Biochemist: This site on bacterial NADH-quinone oxidoreductase subunit C asks a binder to satisfy the backbone hydrogen bonds of a strand edge while covering hydrophobic side chains that lie among charged ones. We begin with an 88-residue minibinder.

The target sequence is: MTNETLQDIIGSWFPNPKADKTSENVEVSETEDTSEEKVEPSKPINPSLLEFTEEDSRFLNIIVQPEQLHQLMSKLKTNEQTHFDYLFCLSGVDWGEELGVVYHLESTTHRHNIVVKASTKDREKPILNSVYDIWATAEFHEREVFDFFGIKFNNHPNLKRLFLTDDWEGYPLRKDYVDEINMVIK

The starting binder is: MLSEEDFEALREFILEALEEMEEEGEDVGERFRLRRVFRIGSVLIIFNPKPGSSPEEIIEVIVEGFREELEEMGLEELARRIRQQFRR

Structural biologist: All the structures and binding outcomes here are computed predictions, not measurements. The binder's second strand pairs with that edge, its L44 and I46 making backbone hydrogen bonds to target G92 and L90. The flanking loops and third helix add further contacts. Each mutant is compared with the parent sequence, the best design up to that point.

Biochemist: Should I46V count as a gain in binding?

Structural biologist: No, predicted binding is neutral, so the parent sequence stays. Valine keeps the strand's backbone bond to target L90 and still rests against H141 and E144, suggesting that isoleucine's extra carbon adds little.

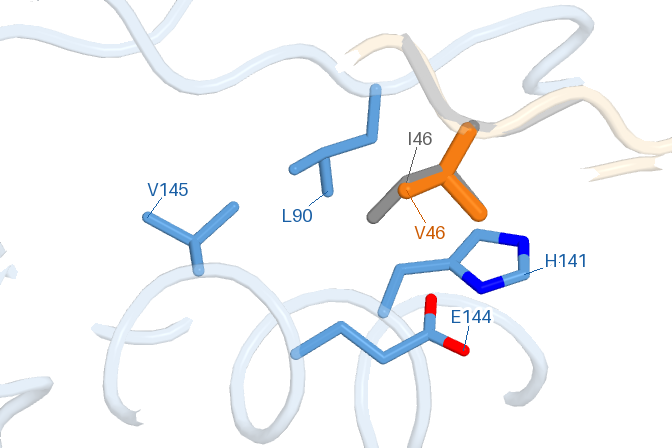
I46V is shown with the old side chain in gray, the new one in orange, and target L90, H141, E144 and V145 in blue. Each close-up shows one of several predicted models, with close polar atoms joined by dashes; the discussion ignores those that don't recur across predictions.

Biochemist: Imagine a mutant differing only by L44R+F47Y+K50M+E69D. How does its affinity compare?

Structural biologist: It is predicted to be far lower, with no reliable bound arrangement. In the parent sequence, strand residues L44 and F47 meet the target's hydrophobic V145, F148, F149 and L173 patch and its C89, respectively. Loop residue K50 pairs with target E106, and helix residue E69 bonds to target W95. Burying arginine in that patch could be costly, but these changes come together, so none can take the blame.

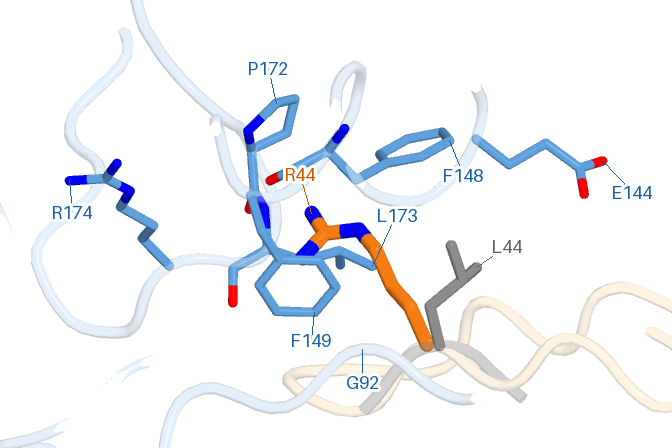
L44R is overlaid on the earlier design's pose, near target F148, F149 and L173.

Biochemist: Would S42D be a step backward?

Structural biologist: Yes, modelled binding worsens greatly, and the binder's placement becomes uncertain. Its loop serine hydrogen-bonds to the backbones of target D94 and L173 and lies against K175. A carboxylate may be unwelcome so near D94 and backbone oxygens.

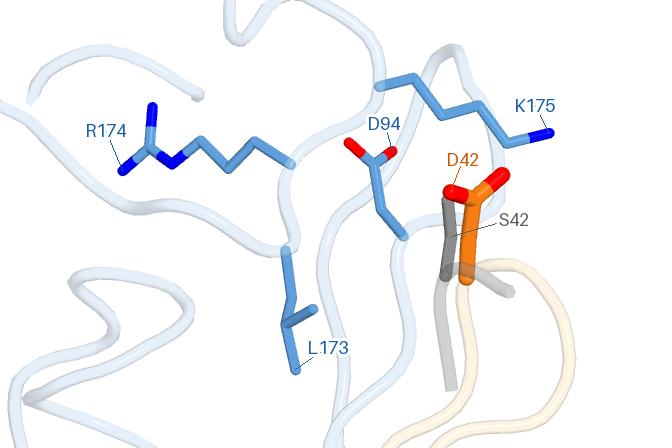
S42D is shown with target D94, L173, R174 and K175.

Biochemist: Does E69D alone gain binding?

Structural biologist: No, a large loss is predicted, leaving no well-defined complex. In the third helix, E69 touches and hydrogen-bonds to target W95. Aspartate keeps the charge but is a carbon shorter, so reach may be the problem.

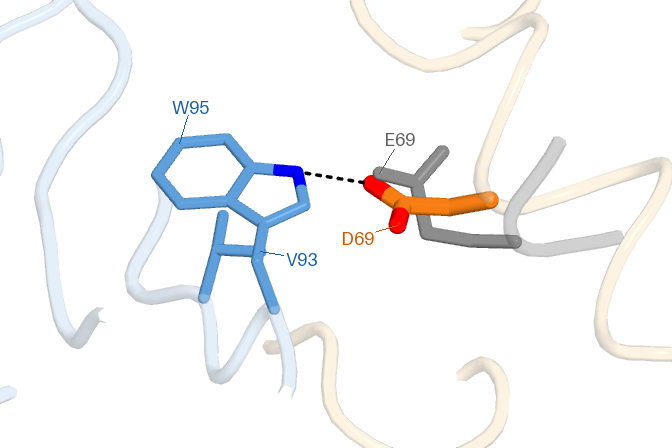
E69D appears beside target V93 and W95.

Biochemist: Suppose the only difference is R67N. What happens to affinity?

Structural biologist: Computed affinity is lower. Neither residue at this third-helix position holds a steady target contact. Binder V61 and E64 actually gain contacts, so the interface doesn't explain the loss.

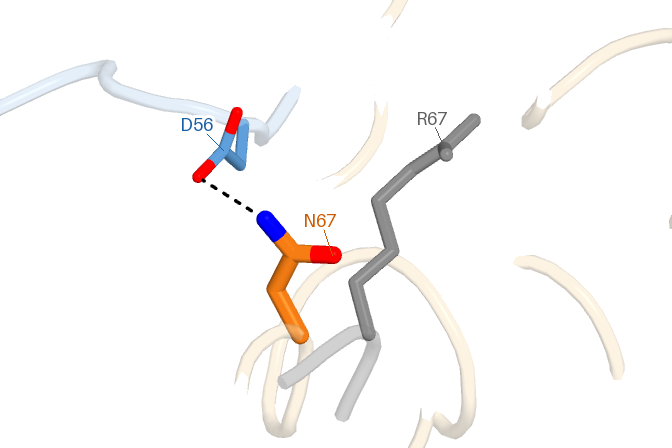
R67N is shown with target D56.

Biochemist: Is P49W a setback?

Structural biologist: No, the prediction is more like standing still. Proline and tryptophan both merely graze target Y86 from this loop, so the large ring apparently finds little to cover. The starting design remains the parent sequence.

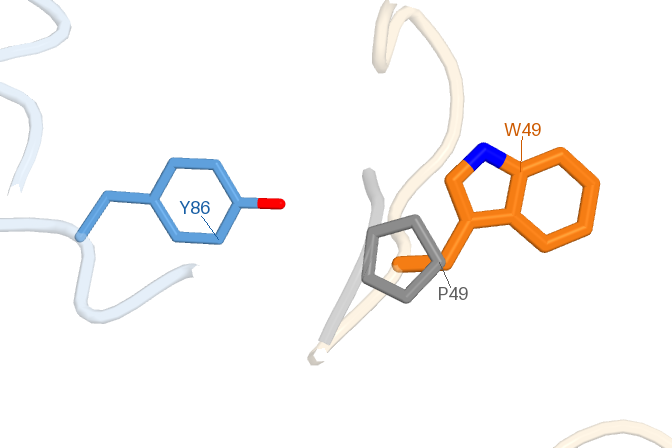
P49W appears beside target Y86.

Biochemist: Should N48A be considered a gain-of-binding mutant?

Structural biologist: No, predicted binding falls sharply, with no dependable placement. Loop residue N48 uses its backbone to bond to target Y86 and F88, and it contacts F88 and T137. Alanine could make the same backbone bonds, so lost packing or altered loop shape is a plausible cause.

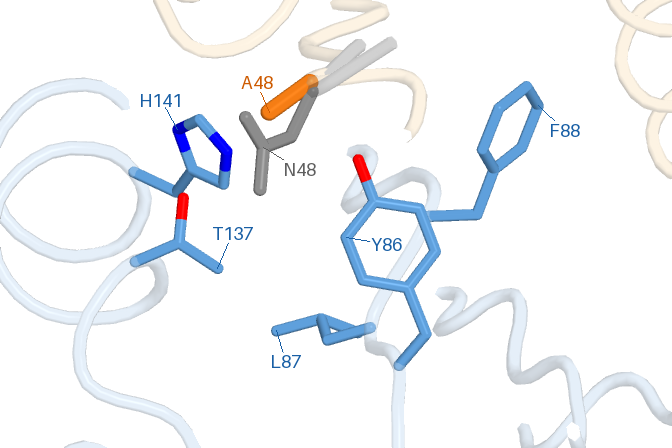
N48A is shown with target Y86, F88 and T137.

Biochemist: Picture the binder with just K50R. How does affinity compare?

Structural biologist: It is predicted to be higher, and this becomes the parent sequence. The loop arginine keeps the salt bridge to target E106 and the packing against Y86, loses the backbone bond to Y86, and reaches T108. Elsewhere, binder R35 gains a salt bridge to target E144, while binder N48 loses its packing against target F88. Arginine's longer reach and broad charged tip may suit this spot.

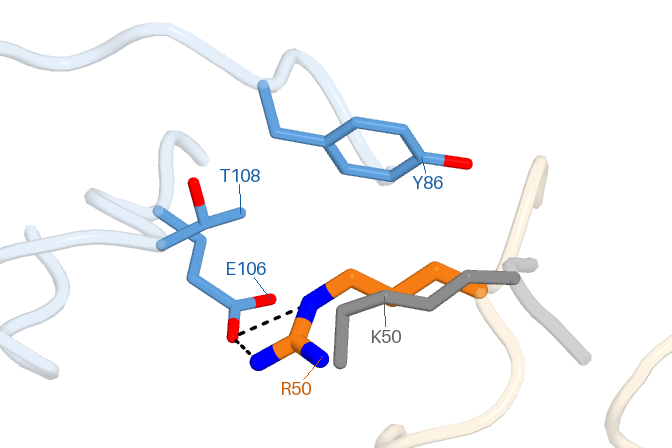
K50R appears with target Y86, E106 and T108.

Biochemist: Would V43F+I46L+F47W+R67K be a step backward?

Structural biologist: Yes, a large one in the predictions, which settle on no clear complex. The parent sequence's V43, I46 and F47 fit its strand against target V93, H141 and C89, while its helix residue R67 now forms a salt bridge with target D56. Bigger aromatics may crowd the strand pairing, though no change is isolated.

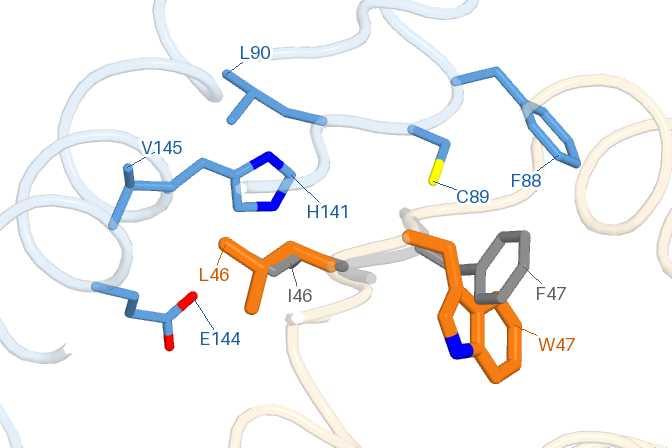
I46L+F47W is shown with target C89, L90, H141 and E144.

Biochemist: Does S42D+N48R+R50A+E64R gain binding?

Structural biologist: No, it is expected to bind far worse, and its position is unresolved. These changes alter both loops flanking the strand, remove the charge that pairs with target E106, and reverse the charge of a helix residue bonded to target S57. S42D is already damaging alone and might suffice.

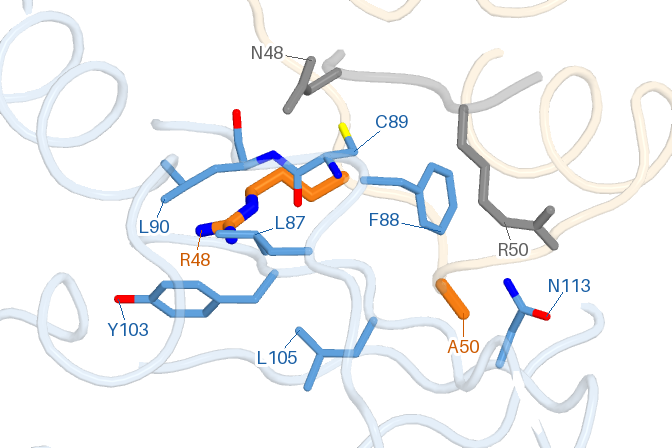
N48R+R50A is overlaid on the earlier design's pose, near target L87, F88, C89 and N113.

Biochemist: If only E57A differs, where does affinity land?

Structural biologist: Below the parent sequence's, by prediction. This third-helix change removes a negative charge near target E106 and leaves alanine just brushing target F88, while binder F66 gains contact with target V93. Those contacts don't account for the decline.

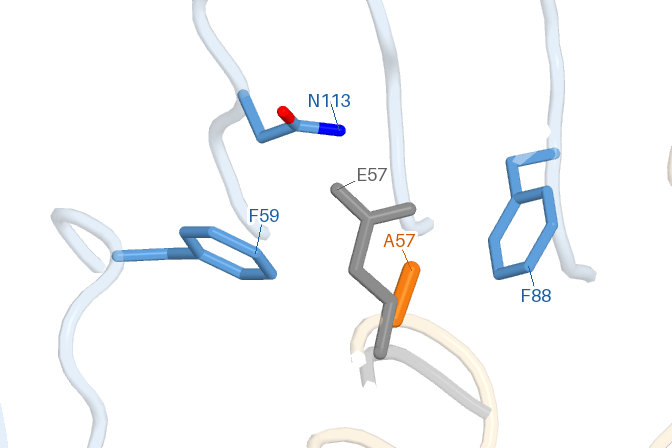
E57A appears with target F59, F88 and N113.

Biochemist: Is I45K+I46L+E64G+E68A a move backward?

Structural biologist: Yes, computed binding is much worse, with no trustworthy bound structure. Binder I45 only skims target C89, L90 and S91, beside the strand pairing at binder I46. In the helix, E64 bonds to target S57 and E68 pairs with target K175. Losing those polar links, or putting flexible glycine in a helix, could contribute.

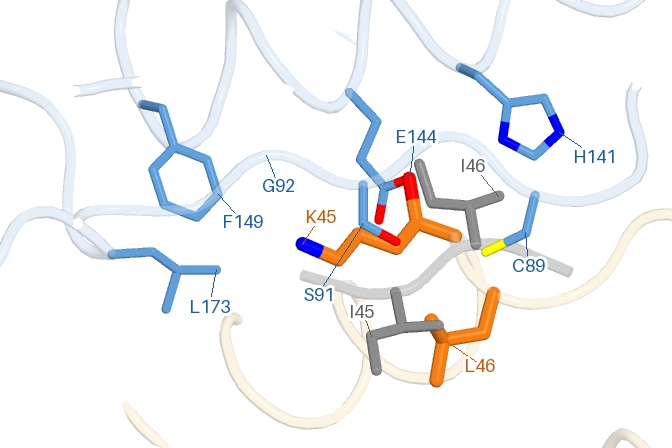
I45K+I46L is shown with target C89, S91, H141 and E144.

Biochemist: Should I46E+E57A+V61A count as a gain?

Structural biologist: Yes, it gains predicted binding and becomes the parent sequence. E46 keeps the strand pairing and adds a hydrogen bond to target H141, despite the nearby negative charge of target E144. Binder A57 now rests on target F88, while position 61 trades F88 for C89 and keeps H104. Binder F7 and R11 also reach target D56, and binder E56 pairs with target R58, though binder L44 loses target F148. Smaller side chains may let the helix settle differently. Since E57A alone is unfavorable, context seems to matter.

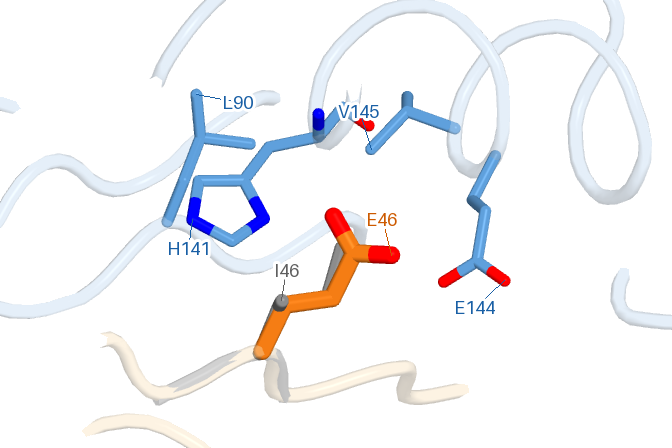
I46E appears with target L90, H141, E144 and V145.

Biochemist: Imagine adding G29I+N48Y+G52D+P55L. How does affinity compare?

Structural biologist: Modelled affinity is higher, and this mutant is the new parent sequence. Loop residue D52 gains a salt bridge and a backbone hydrogen bond to target R111, where glycine has no steady contact, although it also approaches target E106. Binder Y48 preserves asparagine's backbone bonds and its contact with target T137. Binder positions 29 and 55 make no lasting contact before or after. The new charge pair is a plausible contributor, but it isn't tested alone.

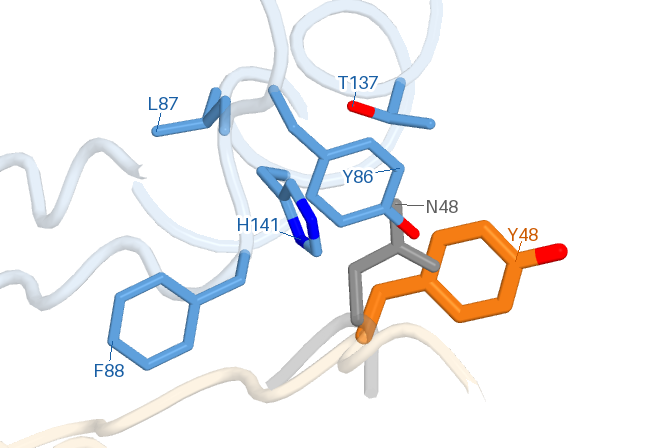
N48Y is shown with target Y86, F88, T137 and H141.

Biochemist: Would S42Y+R81L+I82W set the binder back?

Structural biologist: Yes, predicted binding worsens. Tyrosine lies against target R174 and K175 but gives up serine's hydrogen bonds to D94 and L173. The fourth-helix positions, 81 and 82, have no steady target contact either way. The lost loop bonds may outweigh new contacts from binder R36 to target E144 and binder L44 to target F148.

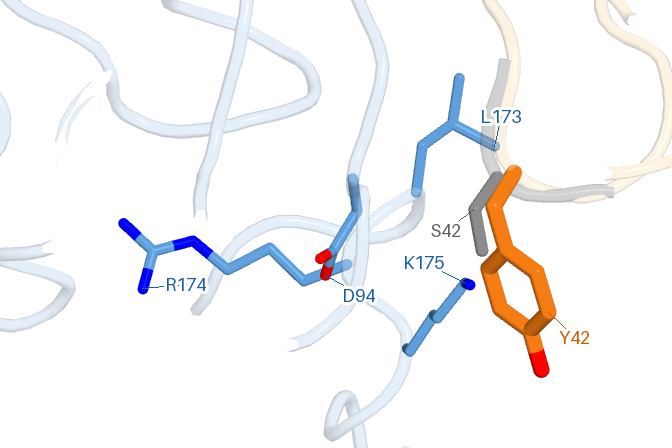
S42Y appears with target D94, L173, R174 and K175.

Biochemist: Is S42N+F47I+R50G+Q85Y a gain-of-binding mutant?

Structural biologist: No, computed binding is neutral, and the parent sequence stays. N42 retains serine's bonds, and I47 touches target F88 as well as C89. G50 loses the salt bridge to target E106, but also arginine's closeness to positive R111. Binder P49 gains a backbone bond to target Y86, and binder D52 no longer sits near target E106, so gains and losses may cancel. Position 85 in the fourth helix makes no steady contact.

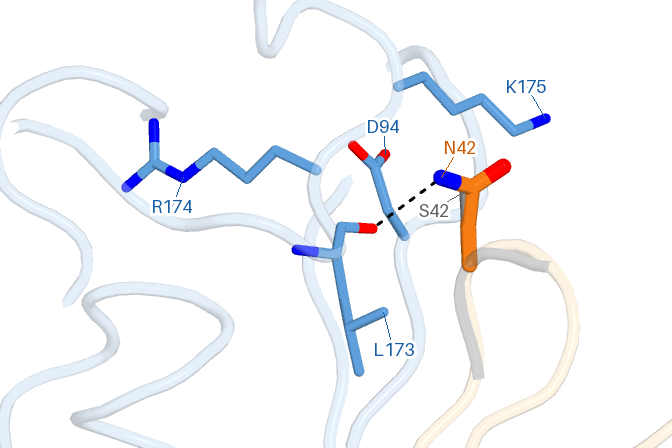
S42N is shown with target D94, L173, R174 and K175.

Biochemist: Suppose the difference is R39K+V43L+E46I+E64N. How does affinity fare?

Structural biologist: It is predicted to be far lower. In the first strand, K39 keeps target F148 but loses L173. In the second, L43 still meets target V93, while I46 gives up the hydrogen bond to target H141. Helix residue N64 replaces a salt bridge to target K117 with hydrogen bonds to target N61 and K117. The losses may add up, but their shares are unknown.

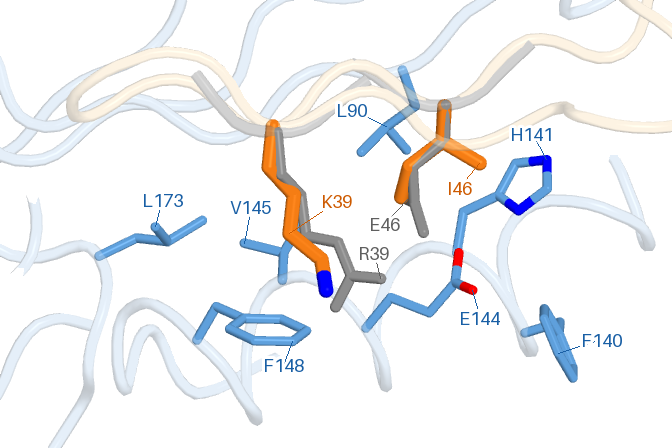
R39K+E46I appears with target H141, E144, F148 and L173.

Biochemist: Which design comes out best overall?

Structural biologist: The one carrying G29I+I46E+N48Y+K50R+G52D+P55L+E57A+V61A. It is predicted to bind far better than the start, with a confidently modelled interface.

Its sequence is: MLSEEDFEALREFILEALEEMEEEGEDVIERFRLRRVFRIGSVLIEFYPRPDSSLEAIIEAIVEGFREELEEMGLEELARRIRQQFRR

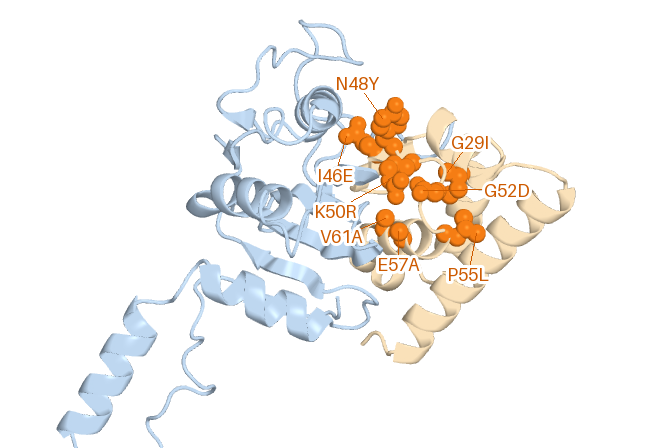
The whole final complex shows the target in pale blue and the binder in pale orange, with side chains that differ from the start as orange spheres.

Biochemist: What does this target want from a binder, then?

Structural biologist: The predictions favor backbone pairing from binder positions 42, 44, 46 and 48 to target D94, G92, L90 and F88. Along that stretch of the binder, they favor a small, neutral, polar residue at 42, leucine at 44 against the hydrophobic patch, and asparagine or tyrosine at 48. Position 46 accepts isoleucine or valine in the starting design, while the best design has glutamate bonding to target H141, introduced together with alanines at binder 57 and 61.

Around this core they favor complementary charges: binder R50 with target E106, D52 with target R111, E64 with target K117, and E68 and E72 with target K175, although R50 can be replaced alongside other changes. They disfavor aspartate at binder 42, alanine at 48, asparagine at 67 and, at least in the starting interface, a shortened acid at 69. A charge at 44 and added aromatic bulk at 42, 43 or 47 also look risky, though that evidence comes only from combined changes.